User: Which surface does this 75-residue minibinder cover on its target, a stress-response A/B barrel domain-containing protein from Pseudonocardia?

Target: MLSHTVLFRLRRPFDDEQRAEFVAALRTFAAEAPLTAGPMTVTVNLGVRDPANARFADAALSATFTDAETFTSYLKHPRHQVLATEVLEPACASWLSLQAEVS

Starting binder: SIVTRADIARLKRQFEAAQRLARANGVAGRPEVQRNVRAIRRLIRRLEGAGSNREKQRLVAQINSHMADILEEID

This is the structural model for those sequences.
């Protein structure tokens, strides 16, 4: 099993409406995420630490895939292309992605 | 389904976004990214001149395949 986690940082400045729109777009994608081995999870930064500090992400996606081949197919999937080019590119300053082995 | 002028405009915006992502992630200079960008540019010119919807659908599929390869280089 492959665990996939992505941490997103939004472009500054942004207001509550922009943040809510981004999170809603992530949740819409997660509800119909292709090729996952279980649900895709959206989490949102609580703001415990100052989010202006670039070390902190604003939101995250987490999912599990059967293997790396399935994950590669997910990256190439049309729904992922829409997410990357229409949601992530306009809204995000950056993101950081991790793929880890899980038993 | 019918490939409309709006579909073509959306695809062009997606292509521009993919190029911006490649630059922001330091991969725009990679030969494989450059080849895919050039291929998409040629295919878009052919798409804008295509006479039939079936030809448009085929060209859109090819463009999406090249775009997927660009986006894979980012991740």
């Amino acid at each position: 099993m492959l665990s996939h986690t992505v941490l997103f940082r939004l472009r500054r400045p942004f207001d509550d409406e922009q943040r809510a729109e981004f999170v809603a777009a992530l949740r819409t994608f997660a509800a119909e995420a292709p090729l996952t081995a279980g649900p895709m999870t959206v989490t949102v930064n609580l703001g415990v630490r100052d989010p202006a500090n670039a070390r902190f992400a604003d939101a995250a996606l987490s999912a599990t895939f059967t293997d790396a081949e399935t994950f590669t197919s997910y990256l190439k999937h049309p729904r992922h292309q829409v997410l990357a080019t229409e949601v992530l590119e306009p809204a995000c300053a950056s993101w950081l992605s991790l793929q880890a082995e899980v038993s | 389904s019918i490939v409309t002028r709006a579909d073509i405009a959306r695809l062009k915006r997606q292509f521009e976004a993919a190029q911006r992502l490649a630059r922001a992630n330091g991969v725009a200079g990679r030969p494989e990214v450059q080849r895919n960008v050039r291929a998409i540019r040629r295919l878009i010119r052919r798409l804008e001149g295509a006479g039939s919807n079936r030809e448009k659908q085929r060209l859109v599929a090819q463009i999406n395949s090249h775009m997927a390869d660009i986006l894979e280089e980012i991740d």

Model: It covers a helical stretch of the target from Leu75 to Glu89, plus Trp95 on a strand. Binder helix 1 faces the target's acidic Glu86 and Glu89, while helix 3 meets its Lys76 and Gln81. All structures here are predicted, and the binding outcomes are computed from them, not measured. Each variant is compared with the parent sequence, the best design so far.

User: Arg20, in binder helix 1, forms a salt bridge with target Glu89. Tighter or looser binding after R20K?

Model: Much looser, by prediction, with no reliable bound arrangement. Lysine keeps the charge, so arginine's reach and broad guanidinium group probably matter.

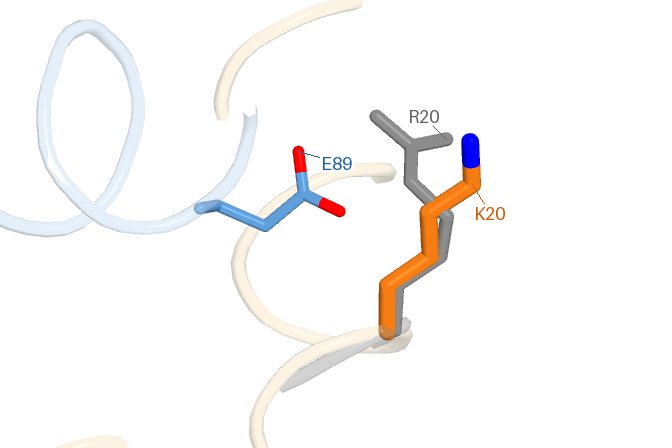
R20K overlaid on the parent's pose near target Glu89, with the old side chain gray, the new one orange and target residues blue. Each close-up shows one of several predicted models, with close polar atoms joined by dashes; the discussion ignores those that don't recur across predictions.

User: Ala18, in binder helix 1, grazes target Thr85. Does A18N bind more tightly than the parent sequence?

Model: No; predicted binding is far weaker. The binder has no clear placement, perhaps because asparagine needs more room.

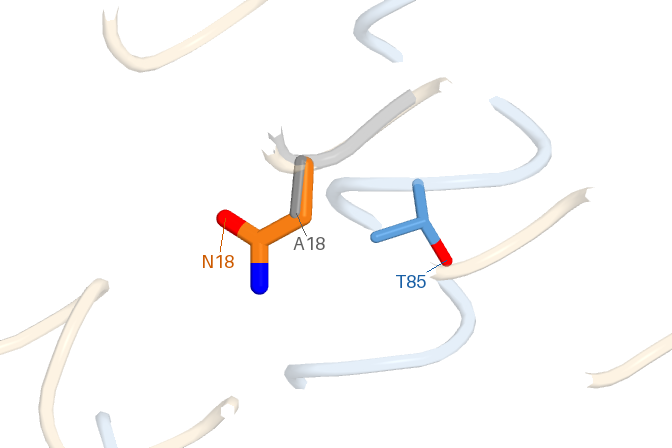
A18N overlaid on the parent's pose, beside target Thr85.

User: Glu72, in binder helix 3, pairs with target Lys76. Claim: E72K and the parent sequence bind about equally. True or false?

Model: False; the variant is predicted to bind far worse. No dependable complex emerges, plausibly because repulsion replaces a salt bridge.

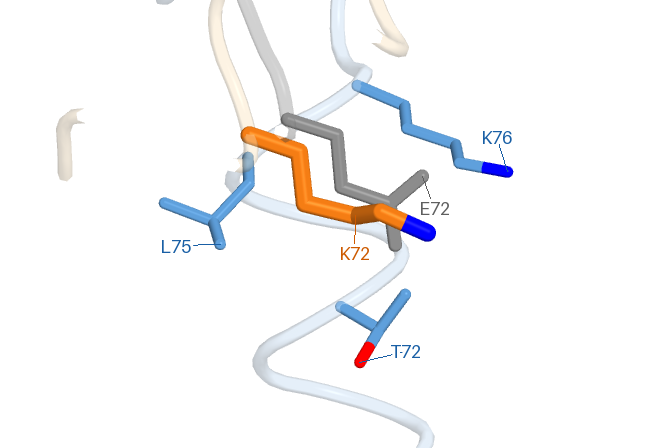
E72K with target Thr72, Leu75 and Lys76.

User: The binder's terminal Asp75 rests against target Leu75. Is D75F a gain or a loss?

Model: A large predicted gain, and it joins the parent sequence. Phenylalanine contacts target Leu75, His80, Ala84, Leu88 and Trp95, and binder Ile74 now reaches that tryptophan too. This largely hydrophobic pocket likely suits a ring better than a carboxylate, which is costly to bury.

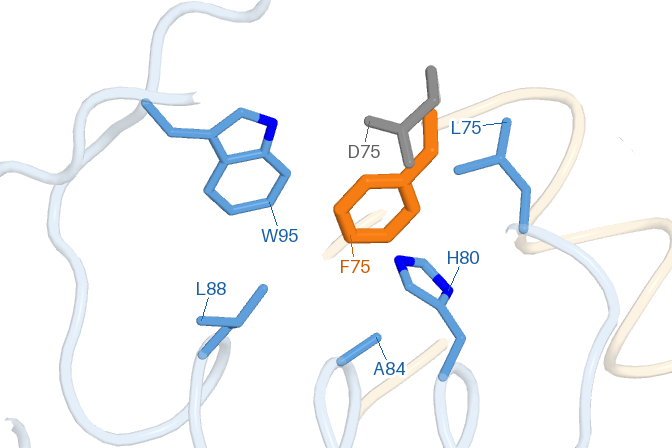
D75F among target Leu75, His80, Ala84, Leu88 and Trp95.

User: A18K changes the alanine near target Thr85, and F75I the ring in that pocket. Does the pair weaken or strengthen binding?

Model: It sharply weakens predicted binding, leaving no convincing pose. Lysine may crowd the interface, or isoleucine may fit the pocket poorly; the effects can't be separated.

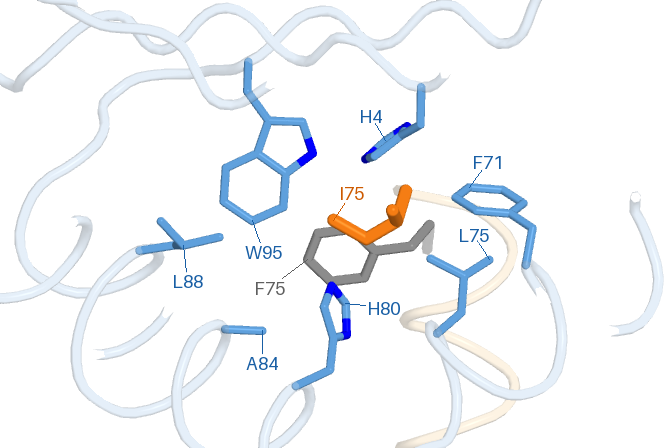
F75I with target His4, Phe71, Leu75, His80, Ala84, Leu88 and Trp95.

User: Binder Leu21 touches target Ala84, Glu89 and Trp95. Its helix 1 neighbor Ala24 and helix 2's Gly49 make no lasting contact. Tighter or looser after L21A, A24S and G49R?

Model: Tighter, as modelled, and all three carry forward. Binder Ala21 still touches target Glu89 and Trp95, while Arg49 remains outside the interface. Binder Ser24 and Asn25 hydrogen-bond to the target backbone at Ala93 and Trp95 respectively, and Gln14 bonds to target Gln81, though some packing on target Glu86 and Lys76 goes. The smaller residue may let helix 1 approach the strand, but no single swap can be credited.

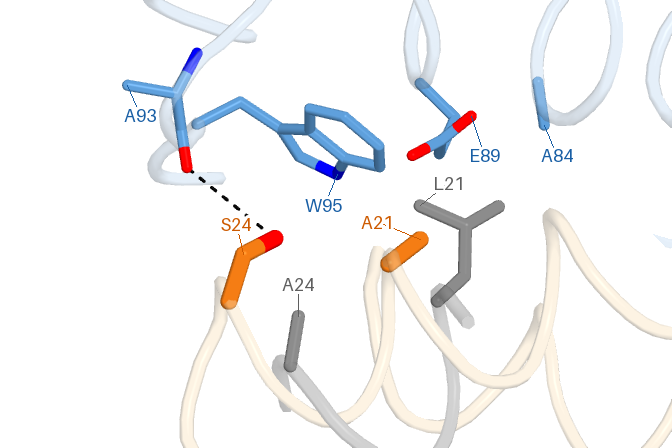
L21A and A24S with target Ala84, Glu89, Ala93 and Trp95.

User: In binder helix 3, Met67 touches target Gln81 and Ala68 touches target Lys76. Binder Phe75 now also reaches target Val6. Claim: M67Q, A68H and F75M together leave binding about equal. True or false?

Model: False; computed binding is far worse, and the binder's placement is uncertain. Losing the ring is a plausible cause, though either other swap could contribute.

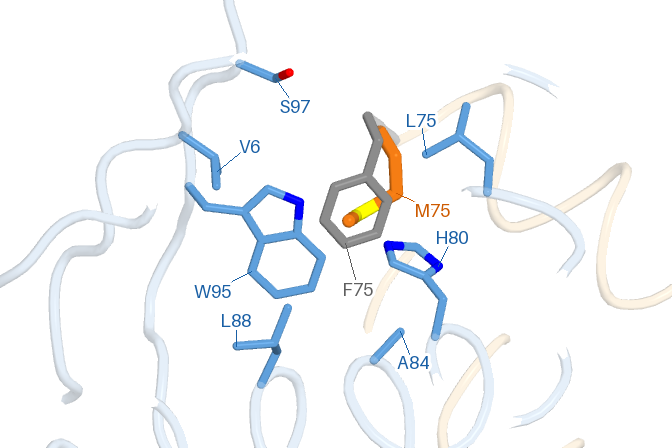
F75M with target Val6, Leu75, His80, Ala84, Leu88, Trp95 and Ser97.

User: Ala17, in binder helix 1, lies against target Thr85 and Glu89. Is A17N, with F75S at the pocket, a gain or a loss?

Model: A heavy predicted loss, without a trustworthy complex. Serine is probably too small and polar for the pocket, and asparagine may be cramped.

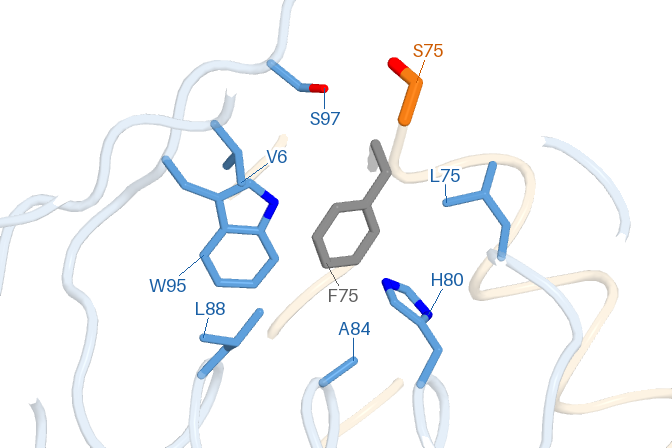
F75S amid target Val6, Leu75, His80, Ala84, Leu88, Trp95 and Ser97.

User: Leu71, in binder helix 3, sits on target Gln81, Ala84 and Thr85. Does L71F, with A17L beside target Thr85 and Glu89, weaken or strengthen binding?

Model: It greatly weakens modelled binding, and no pose is well supported. Both swaps add hydrophobic bulk around target Thr85, where space may be short.

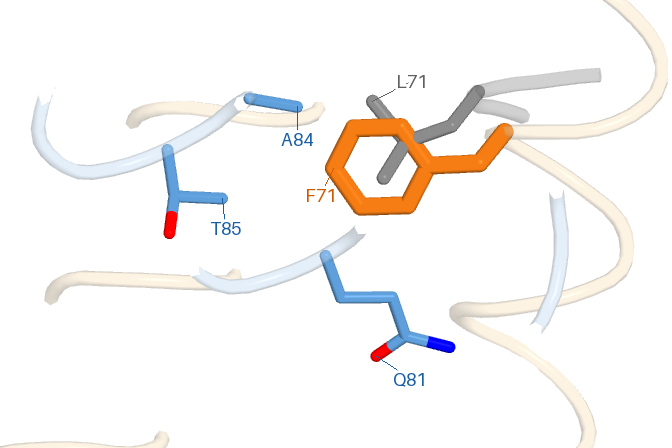
L71F with target Gln81, Ala84 and Thr85.

User: Ile74, in binder helix 3, holds target Trp95 through packing and a backbone hydrogen bond. Tighter or looser after I74L plus A17I, at the alanine facing target Thr85 and Glu89?

Model: Far looser, in the prediction. Both positions keep their partners, but binder Arg10 loses its salt bridge to target Glu86, and Gln14 loses target Gln81 and Thr85. Extra bulk at 17 may displace helix 1, although I74L could share the blame.

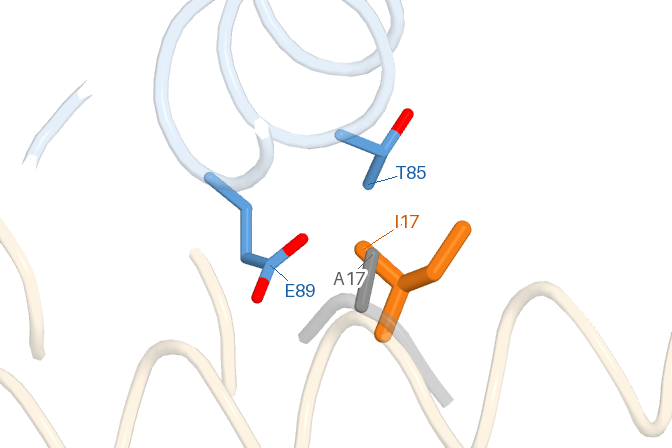
A17I with target Thr85 and Glu89.

User: Binder Ala21 touches target Glu89 and Trp95. Does A21K bind more tightly than the parent sequence?

Model: No; binding is expected to be far weaker, with no settled pose. Despite the nearby glutamate, a long charged side chain seems hard to accommodate.

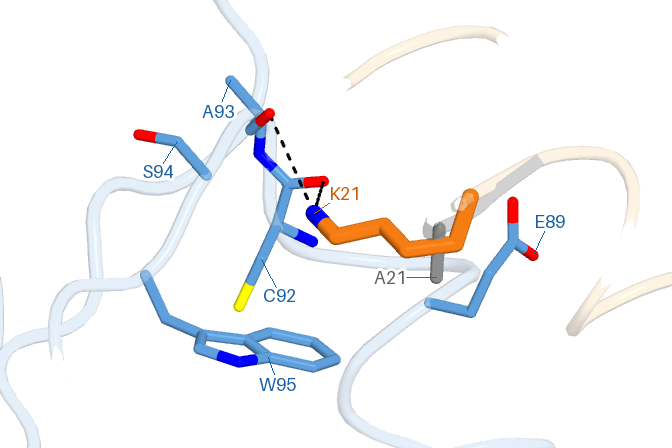
A21K with target Glu89, Cys92, Ala93, Ser94 and Trp95.

User: Claim: A21Y, at that same alanine, binds about as well as the parent sequence. True or false?

Model: False; predicted binding is much worse. Tyrosine contacts target Ala84, Leu88 and Glu89, but binder Gln14, Ser24 and Asn25 lose target Gln81, Ala93 and Ser94 respectively. The ring probably props helix 1 away from the strand.

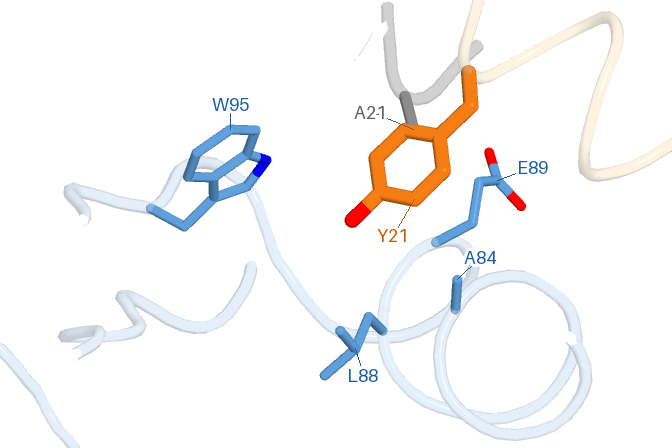
A21Y with target Ala84, Leu88, Glu89 and Trp95.

User: Binder Ala18 only brushes target Thr85. Is A18R a gain or a loss?

Model: A large computed loss. Arginine hydrogen-bonds to target Thr85 and forms a salt bridge with Glu89, yet binder Arg10 and Gln14 lose their polar links to target Glu86 and Gln81. Fitting a larger residue here apparently costs more than its new contacts repay.

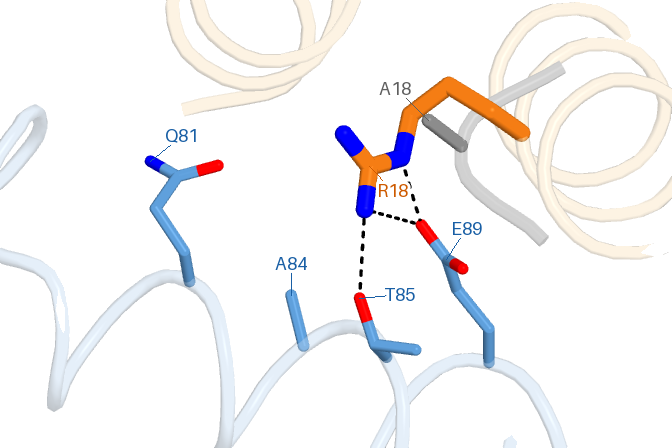
A18R with target Gln81, Ala84, Thr85 and Glu89.

User: Binder Arg20 pairs with target Glu89, while Glu72 now just skims target Thr72, Leu75 and Lys76. Does R20H with E72D weaken or strengthen binding?

Model: It strongly weakens predicted binding. Histidine hydrogen-bonds to target Glu89 without the salt bridge, and aspartate touches target Lys76. Binder Ala21 and Ser24 lose their strand contacts. The missing arginine is a likely cause, given R20K.

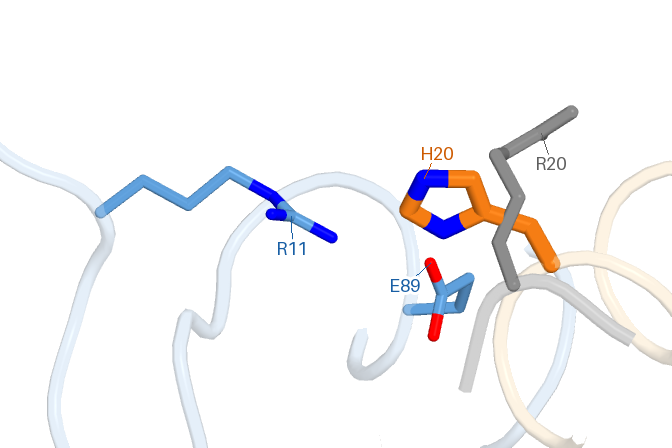
R20H with target Arg11 and Glu89.

User: Arg10, in binder helix 1, pairs with target Glu86. Tighter or looser after R10G plus E72H, at the glutamate skimming target Lys76?

Model: Much looser, as computed. Glycine makes no stable contact, histidine touches target Leu75, and binder Leu71 and Phe75 lose some packing. Glycine removes a salt bridge and may destabilize the helix, though its effect isn't isolated.

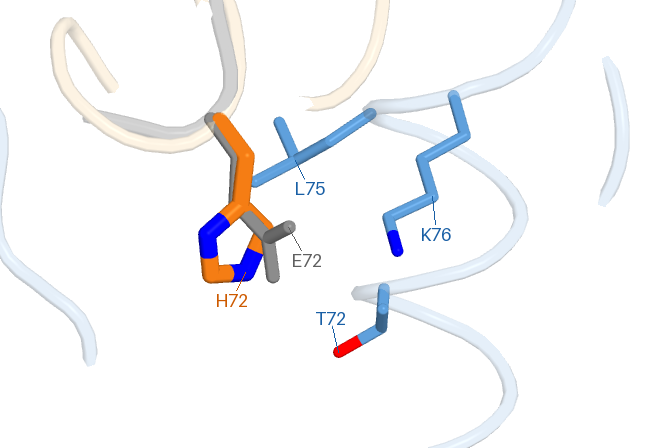
E72H with target Thr72, Leu75 and Lys76.

User: Binder Met67 rests on target Gln81, and Ile74 on target Trp95. Does M67I with I74M bind more tightly than the parent sequence?

Model: Yes, it is predicted to bind more tightly, and both swaps are kept. The partners are unchanged, so contacts don't explain the gain. Flexible methionine might fit the tryptophan better, but either swap could be responsible.

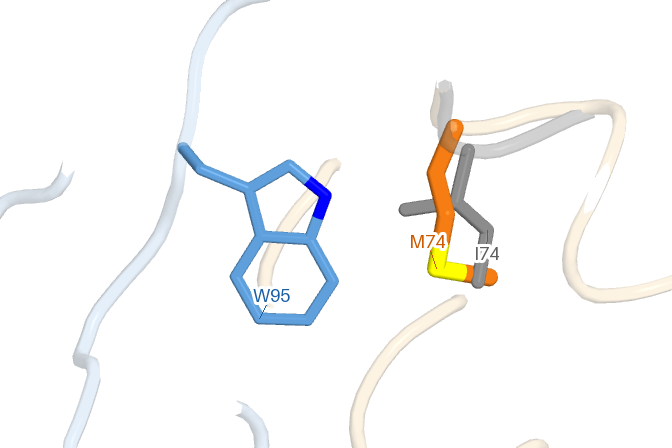
I74M beside target Trp95.

User: Binder Arg10 pairs with target Glu86, and Gln14, a turn along, hydrogen-bonds to target Gln81 and Glu86. Claim: R10M with Q14N leaves binding about equal. True or false?

Model: False; modelled binding is far worse. Methionine finds no steady partner, asparagine only grazes target Thr85, and binder Asn64 loses its hydrogen bond to target Gln81. Removing the charge and shortening the amide probably dismantle this polar network.

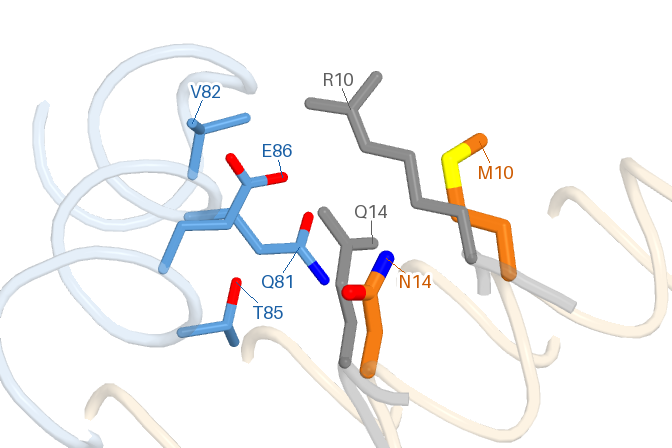
Q14N and R10M with target Gln81, Val82, Thr85 and Glu86.

User: Which design comes out best?

Model: The one carrying L21A, A24S, G49R, M67I, I74M and D75F, which is predicted to bind far better than the start, with a confidently modelled interface.

Best binder: SIVTRADIARLKRQFEAAQRAARSNGVAGRPEVQRNVRAIRRLIRRLERAGSNREKQRLVAQINSHIADILEEMF

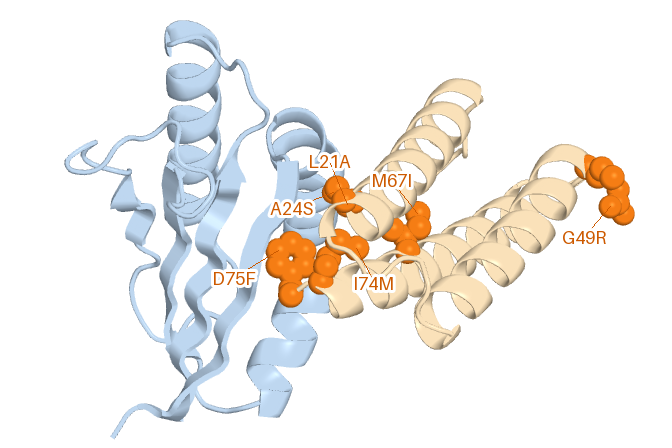
The whole final complex, with the target pale blue, the binder pale orange and side chains that differ from the start as orange spheres.

User: What does this target want from a binder?

Model: The predictions favor phenylalanine at binder position 75, filling the hydrophobic pocket around target Leu88 and Trp95. On helix 1, they favor Arg10 and Arg20 opposite target Glu86 and Glu89, with Gln14 supplying hydrogen bonds. Alanines at 17, 18 and 21 seem to allow a close approach, letting binder Ser24 and Asn25 bond to the strand's backbone. On helix 3, the favored design has hydrophobic Ile67, Leu71 and Met74, with acidic Asp69 and Glu72 facing target Lys76.

The predictions argue against enlarging those alanines, putting a positive charge at 72, or replacing the arginines or the terminal ring, though the evidence at 10 and 17 comes only from combined swaps. They also disfavor adding a local contact at the expense of the surrounding polar network.